Mutations in a nanobody designed against the bleomycin resistance protein

The target is the bleomycin resistance protein from Pseudomonadota.

Target sequence: MEHAAPLHATIPVLASLDLDESAAFYSGRLGFTVASRTDDYLIATRDGCELHFWLCGERHIAENTSCYARGDVRALHAEFTQRGLVLPPPVERPWGMRELYVHDPHGNLLKFGEQILTP

Starting nanobody, numbered sequentially rather than by an antibody scheme: QVQLVESGGGLVQAGGSLRLACIASGRTSSVRYMAWFRQAPGKEREFVAAIFTFTGSTYYGESVKGRFTISRDNAKNTVYLQMNRLKPEDTAVYFCAAGRGTFYKDGKPDKFDFWGQGTQVTVSS

The predicted pose of the binder on its target:
């Protein structure tokens, strides 16, 4: 199980059609902080999590990009709707997770999940 | 890309009902939600109702809540607007719209990617 050179993290890289629009959405609607913004790249952080965005000219790439984050799904749903999004309620999945799905303006899918505690 | 065609508009007396339909065709797999808007002469387009295509969750404008019902037939790629207890102020051109990205509470039309040509609803007193 131990590796001589362990991984320390993985970081989702999402596609953006407009980095300014992505920066505004992730900071204003999802509560991220913009950590870096260049002509062709954006880094946003929240709660020790990090997302990267590359400047992309093709919407279908964004529409087929997703990532999964663990968190308090009900609290996130409440926060995001208070920040002005209309989101369906979280869904309970047969594999024991409660999940919230958020599409950004370019079609990237953020999945948020938490384990359902046994009643 | 995505074509939206409305039907079911017409003339109805106050207190009556109409059912609008919107058939979506083309590359519909990226459509995340569909909505109805309306526009009376000299006014801006007003959000009426929306439905999320995956979950079926619905959202309504305040002026129609309790009177209108949005629904979807997934097998036919069709969204309906059942309009009950119609009032003369419901008179408008009704537009079907579809969006691929984020749906915002403000219901602004500029966030919708695809639009139908509209169907006239006239409610006589």
């Amino acid at each position: 199980m131990e590796h001589a050179a362990p991984l320390h993290a993985t970081i989702p890289v999402l596609a953006s059609l407009d980095l300014d629009e992505s920066a505004a959405f992730y900071s204003g609607r999802l509560g991220f902080t913009v950590a870096s913004r260049t002509d062709d790249y954006l880094i946003a952080t929240r709660d020790g999590c990090e997302l990267h965005f590359w400047l992309c000219g093709e919407r279908h790439i964004a529409e087929n990009t997703s990532c999964y984050a663990r968190g308090d799904v009900r609290a996130l749903h409440a926060e995001f709707t208070q920040r002005g999004l209309v989101l369906p309620p979280p869904v309970e999945r047969p594999w024991g997770m409660r999940e919230l799905y958020v599409h950004d303006p370019h079609g990237n899918l953020l999945k948020f999940g938490e384990q359902i505690l046994t009643p | 890309q995505v074509q939206l065609v409305e039907s079911g508009g017409g003339l109805v007396q106050a207190g009556g009902s109409l059912r609008l339909a919107c058939i979506a065709s083309g590359r519909t797999s990226s459509v995340r939600y569909m909505a109805w808007f309306r526009q009376a002469p000299g006014k801006e387009r007003e959000f009426v109702a929306a439905i999320f295509t995956f979950t079926g969750s619905t959202y309504y404008g305040e002026s129609v809540k309790g009177r209108f019902t949005i629904s979807r037939d997934n097998a036919k790629n069709t969204v309906y607007l059942q309009m009950n207890r119609l009032k003369p102020e419901d008179t408008a051109v009704y537009f079907c719209a579809a969006g691929r990205g984020t749906f915002y509470k403000d219901g602004k039309p500029d966030k919708f990617d695809f639009w139908g040509q509209g169907t006239q609803v006239t409610v006589s007193s």

All structures and binding effects here are model predictions, and experiments might show otherwise.

The first mutant, F52S+T55F, alters the binder's CDR2, where F52 rests against target V86 and P88, and T55 against P88. Its predicted binding seems weaker than that of the starting design, which remains the baseline. No reliable pose emerges. Removing one ring may cost nonpolar contact, and adding another may crowd the proline.

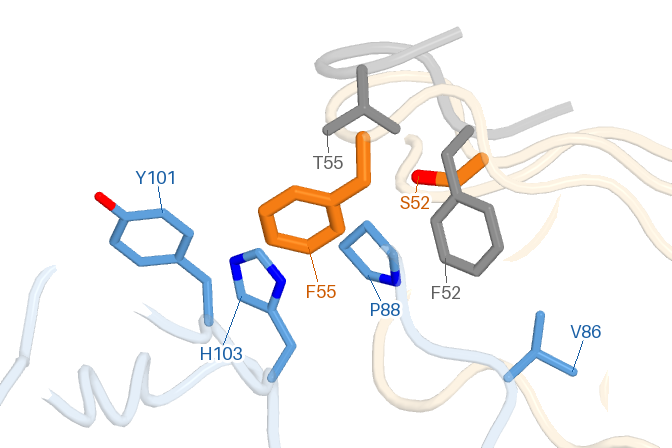
F52S+T55F near target V86 and P88, with old side chains gray, new ones orange and target residues blue. Only one of the repeated predictions is pictured each time, with dashes for its possible hydrogen bonds; the discussion ignores those that don't recur across predictions.

Y59N replaces a CDR2 tyrosine that lies against target V86. With it in place, predicted binding falls. The complex is not confidently placed, perhaps because a small polar amide covers valine less well than an aromatic ring.

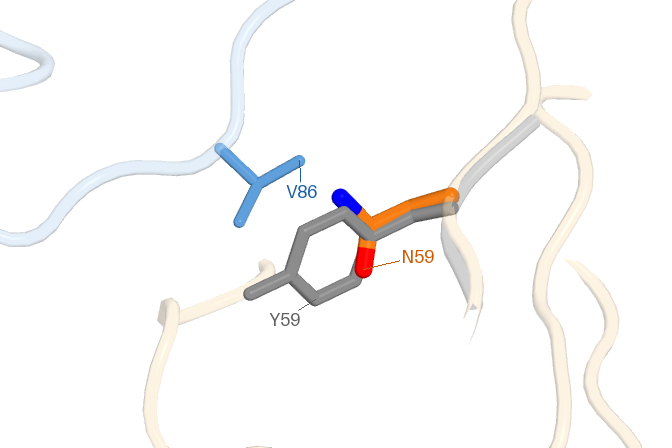
Y59N beside target V86.

Y59H+G101L changes the same tyrosine and a CDR3 glycine that grazes target R59, H103, D104 and P105. What follows is an impairment of modelled binding, with an uncertain pose. Histidine is more polar than tyrosine, and leucine may not fit where glycine sat.

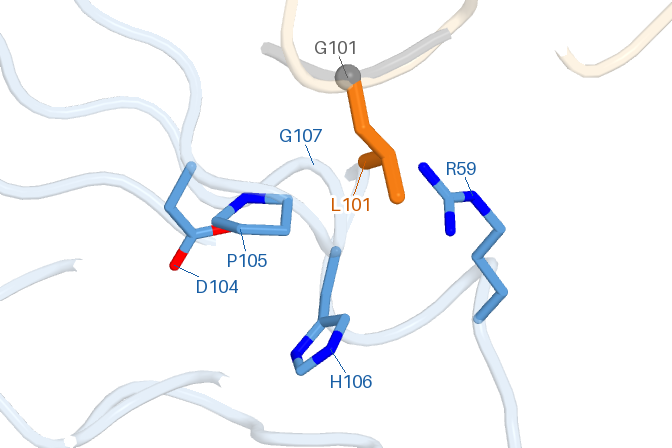
G101L laid onto the baseline pose, near target R59, D104 and P105.

Y59S+R100T+T102N again removes the tyrosine. In CDR3, R100 lies against the like-charged target R59, while T102 touches target F25 and hydrogen-bonds to the backbone of target H103. In silico, affinity declines relative to the baseline, and no dependable pose is found. Any relief of charge repulsion may be outweighed by lost packing.

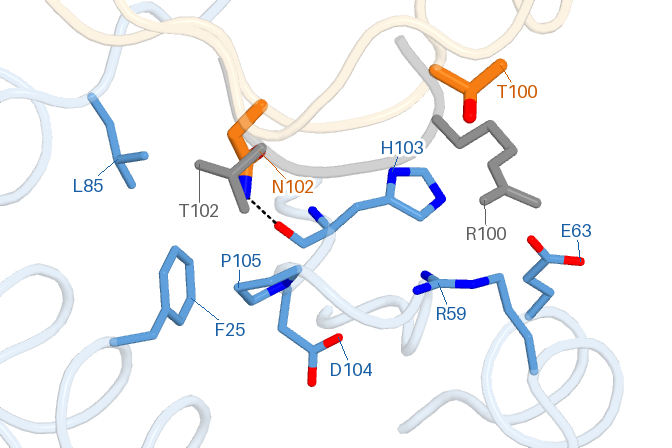
R100T and T102N near target F25, R59 and H103.

F103L changes a CDR3 residue that contacts target V86 through both its side chain and a backbone-to-backbone hydrogen bond. Predicted binding seems far stronger, and this mutant becomes the baseline. Leucine keeps both interactions, so the contacts alone do not explain the gain. Its smaller, flexible side chain may settle against the valine more easily.

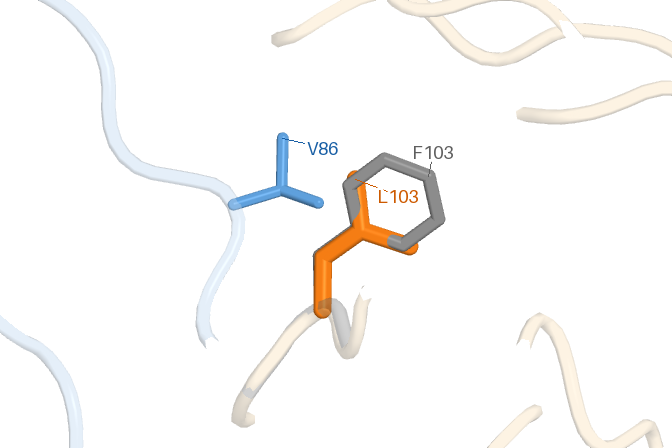
F103L beside target V86.

T102H+K105R+K111Q alters three CDR3 residues. T102 meets target F25 and H103, and K111 has no steady partner. K105 lies along target T81, G84 and V86, hydrogen-bonding to the T81 backbone and, through its own backbone, to that of G84. With these mutations, computed binding falls steeply and the pose is unresolved. The bulkier groups at 102 and 105 may fit poorly, though neither is tested alone.

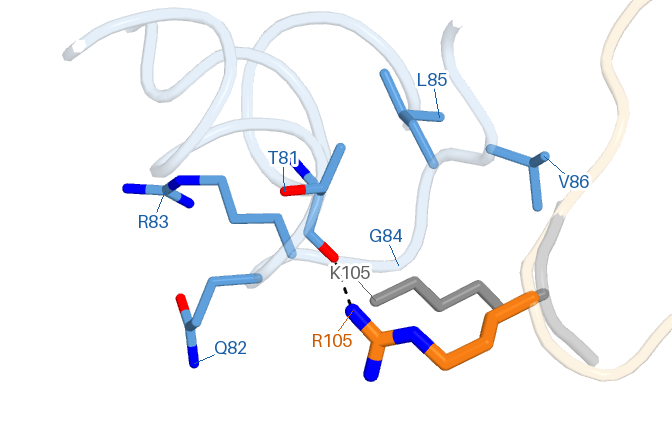
K105R near target T81, G84 and V86.

L103V shortens the binder leucine that packs against and hydrogen-bonds to target V86. The result is a large impairment of predicted binding, with no trustworthy pose. Valine branches next to the backbone and reaches less far, so hydrophobicity alone is apparently insufficient here.

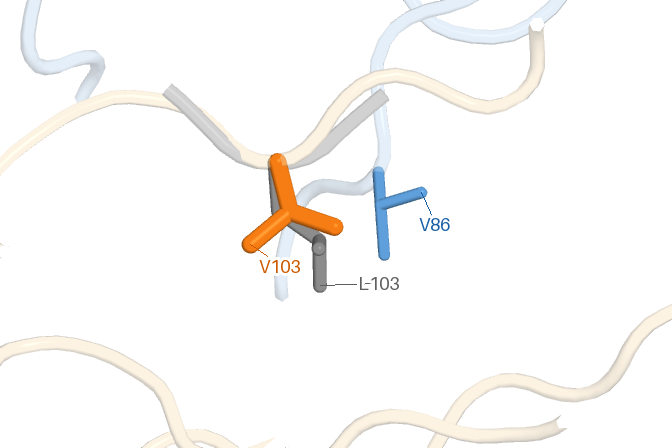
L103V beside target V86.

R32Q+T102L replaces the CDR1 arginine that leans on and hydrogen-bonds to target H103, along with the threonine that meets target F25 and the H103 backbone. In silico, affinity declines sharply, and the binder has no clear placement. Glutamine may be too short to replace arginine, or leucine too large for position 102.

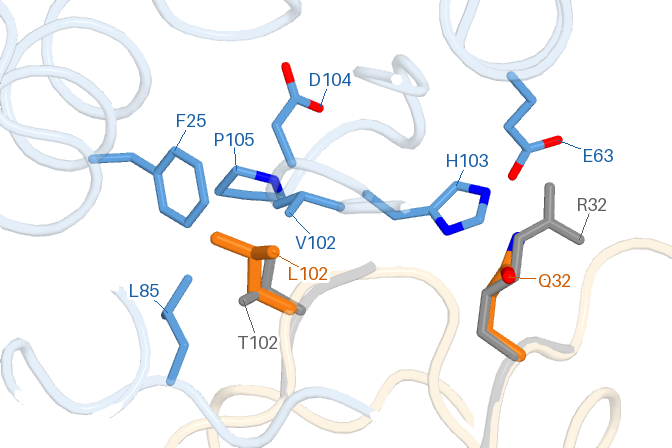
R32Q+T102L laid onto the baseline pose, near target F25 and H103.

G101R+Y104F changes the glycine skirting target R59 and H103 to P105, and a CDR3 tyrosine set against target F25, R29 and L85. Predicted binding seems far weaker than for the baseline, and the pose is uncertain. Arginine could bring crowding and repulsion near target R59, while loss of the tyrosine hydroxyl may also contribute.

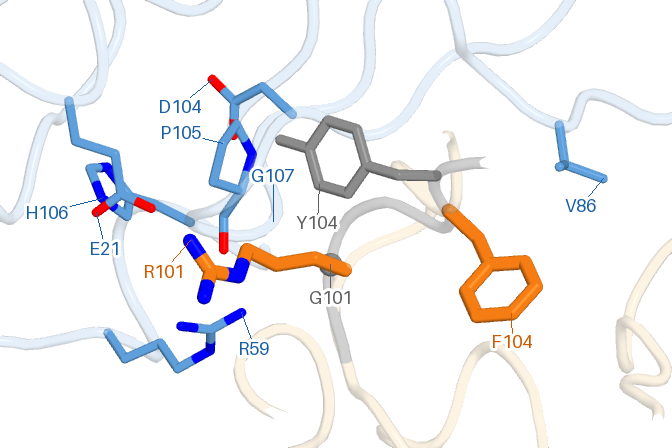
G101R+Y104F laid onto the baseline pose, near target R59, D104 and P105.

F52Y+Y104R+K105R alters the binder's contacts with target V86 and P88 (from F52), F25, R29 and L85 (from Y104), and T81, G84 and V86 (from K105). With these in place, modelled binding drops heavily and no convincing complex forms. One plausible cause is the positive charge introduced beside target R29.

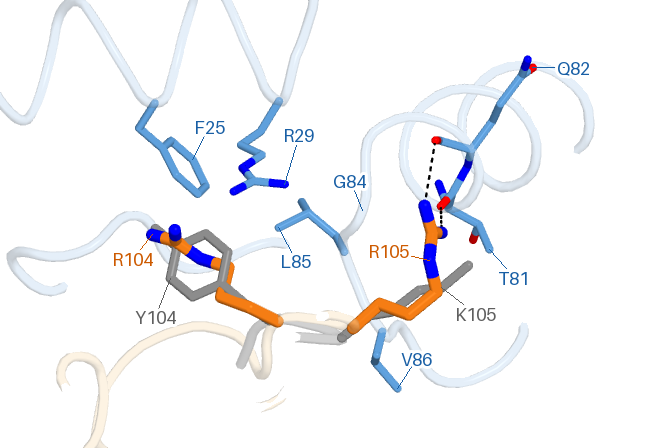
Y104R and K105R near target F25, R29, T81 and V86.

F52L+G101A replaces the ring on target V86 and P88 and adds a methyl group to the glycine bordering target H103 to P105. Predicted binding is greatly impaired, again without a reliable pose. Either the ring or the glycine's compactness and backbone freedom may be needed, but the pair cannot show which.

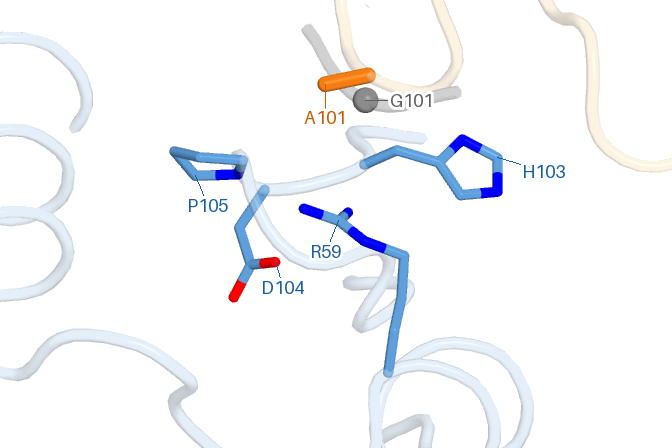
G101A near target R59, H103, D104 and P105.

T55S+T102V changes two binder threonines, one touching target P88 and the other target F25 and the H103 backbone. In silico, affinity improves, and both mutations enter the baseline. S55 still touches P88. V102 gives up the hydrogen bond but packs against target F25, D104 and P105, while binder Y104 loses its contact with F25. Valine keeps threonine's shape and may better suit a largely nonpolar site, although its contribution cannot be separated from the serine's.

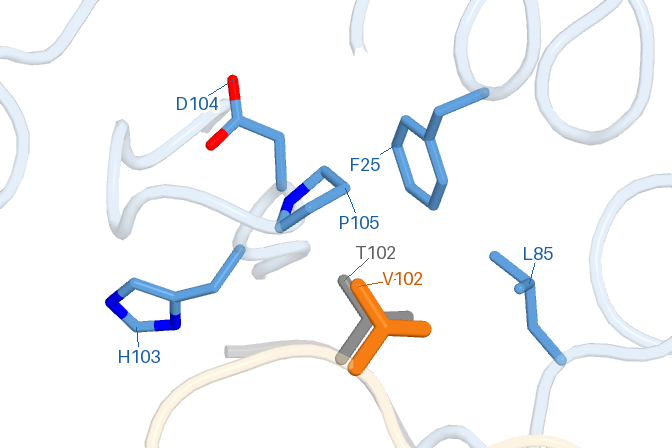
T102V near target F25, H103, D104 and P105.

F54D+G107V+K111D changes one CDR2 and two CDR3 residues, none in steady contact with the target. Predicted binding seems stronger, and all three are carried into the baseline. The new residues make no lasting contacts either, leaving the gain unexplained by the interface. Altered loop conformation or a more negative overall charge could be responsible.

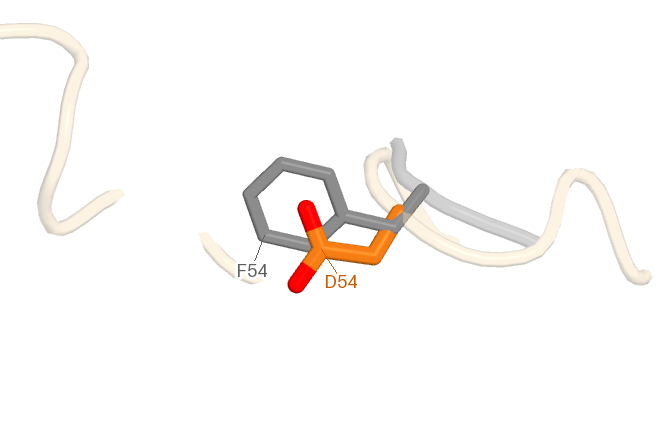
F54D, with no target residue close enough to be drawn.

V102R+Y104F+K105I alters the CDR3 residues facing target F25, D104 and P105 (V102), R29 and L85 (Y104), and T81, G84 and V86 (K105). With these in place, computed binding falls sharply and the pose cannot be trusted. Arginine may overfill the valine's site, and isoleucine cannot reproduce lysine's side-chain hydrogen bonding.

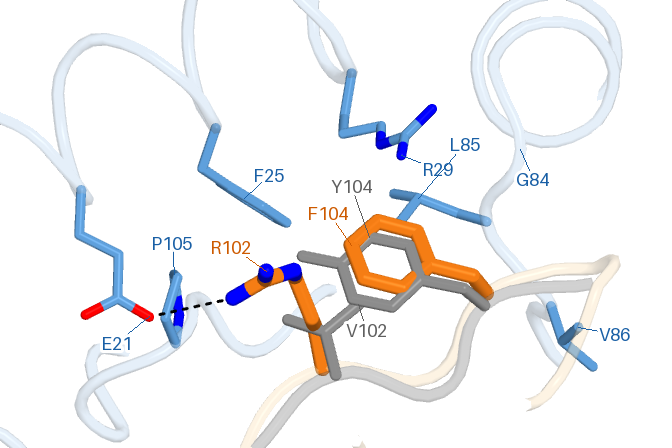
V102R and Y104F near target F25, R29, L85 and P105.

Y104I replaces only the binder tyrosine lying against target R29 and L85. A large impairment of predicted binding follows. Isoleucine still touches both residues, but the neighboring binder K105 no longer packs on target V86. Tyrosine's broad, flat side chain may cover this surface better and help position the loop.

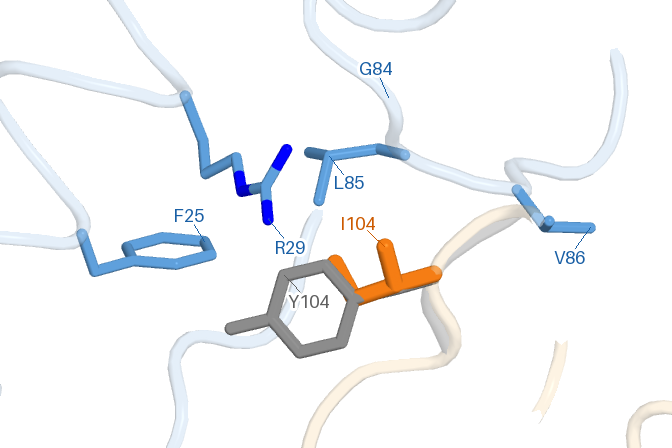
Y104I near target R29, L85 and V86.

V31I enlarges a CDR1 residue with no persistent target contact. In silico, affinity is about on par with the baseline, and the mutation is not kept. Isoleucine also stays clear of the target, which probably explains the indifference.

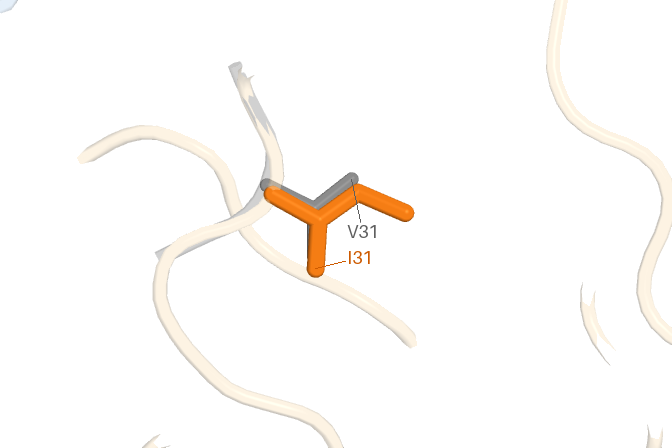
V31I, with no target residue close enough to be drawn.

M34T changes another CDR1 residue that has no steady partner on the target. Predicted binding seems roughly level with the baseline, which stays as it is. Threonine gains no contact, so this position appears to tolerate the smaller, more polar side chain.

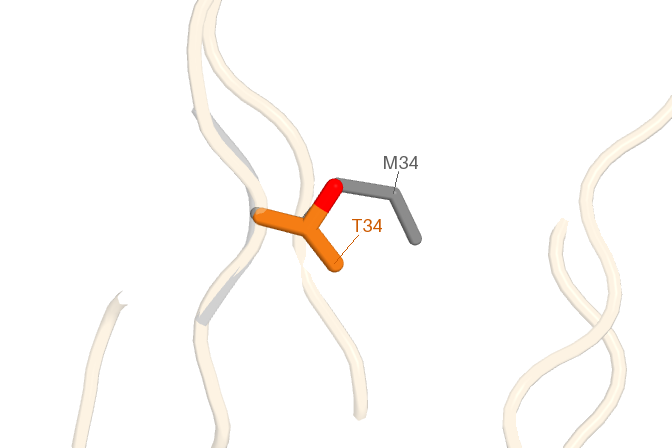
M34T, with no target residue close enough to be drawn.

The best design is therefore F54D+T55S+T102V+F103L+G107V+K111D. It is predicted to bind far better than the starting nanobody, with a confidently modelled interface.

Final sequence: QVQLVESGGGLVQAGGSLRLACIASGRTSSVRYMAWFRQAPGKEREFVAAIFTDSGSTYYGESVKGRFTISRDNAKNTVYLQMNRLKPEDTAVYFCAAGRGVLYKDVKPDDFDFWGQGTQVTVSS

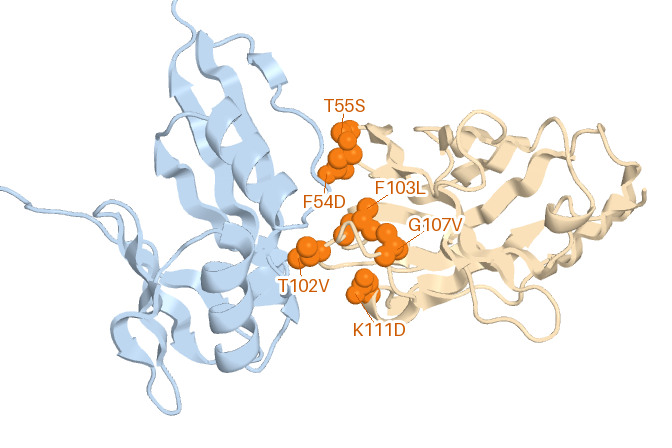
The final complex, with the target pale blue, the binder pale orange and side chains that differ from the start as orange spheres.

The predictions favor a binder whose CDR3 forms backbone hydrogen bonds with target G84 and V86 and covers the nonpolar surface nearby. The clearest preferences, from single mutations, are for leucine at binder position 103 over phenylalanine or valine, tyrosine at 104 over isoleucine, and tyrosine at 59 over asparagine.

Evidence from combined mutations is less certain. It favors a compact valine at binder position 102 against target F25 and P105, a small side chain at 55 and phenylalanine at 52 beside target P88, and glycine at 101. It also supports keeping binder R32 on target H103 and binder K105 reaching the backbone of target T81. Away from the interface, the binder's D54, V107 and D111 are favored as a set. The changes to avoid, on these predictions, are added bulk at binder positions 101 and 102, loss of the aromatic residues facing target L85, V86 and P88 at binder positions 52, 59 and 104, and new positive charge near target R29 or R59.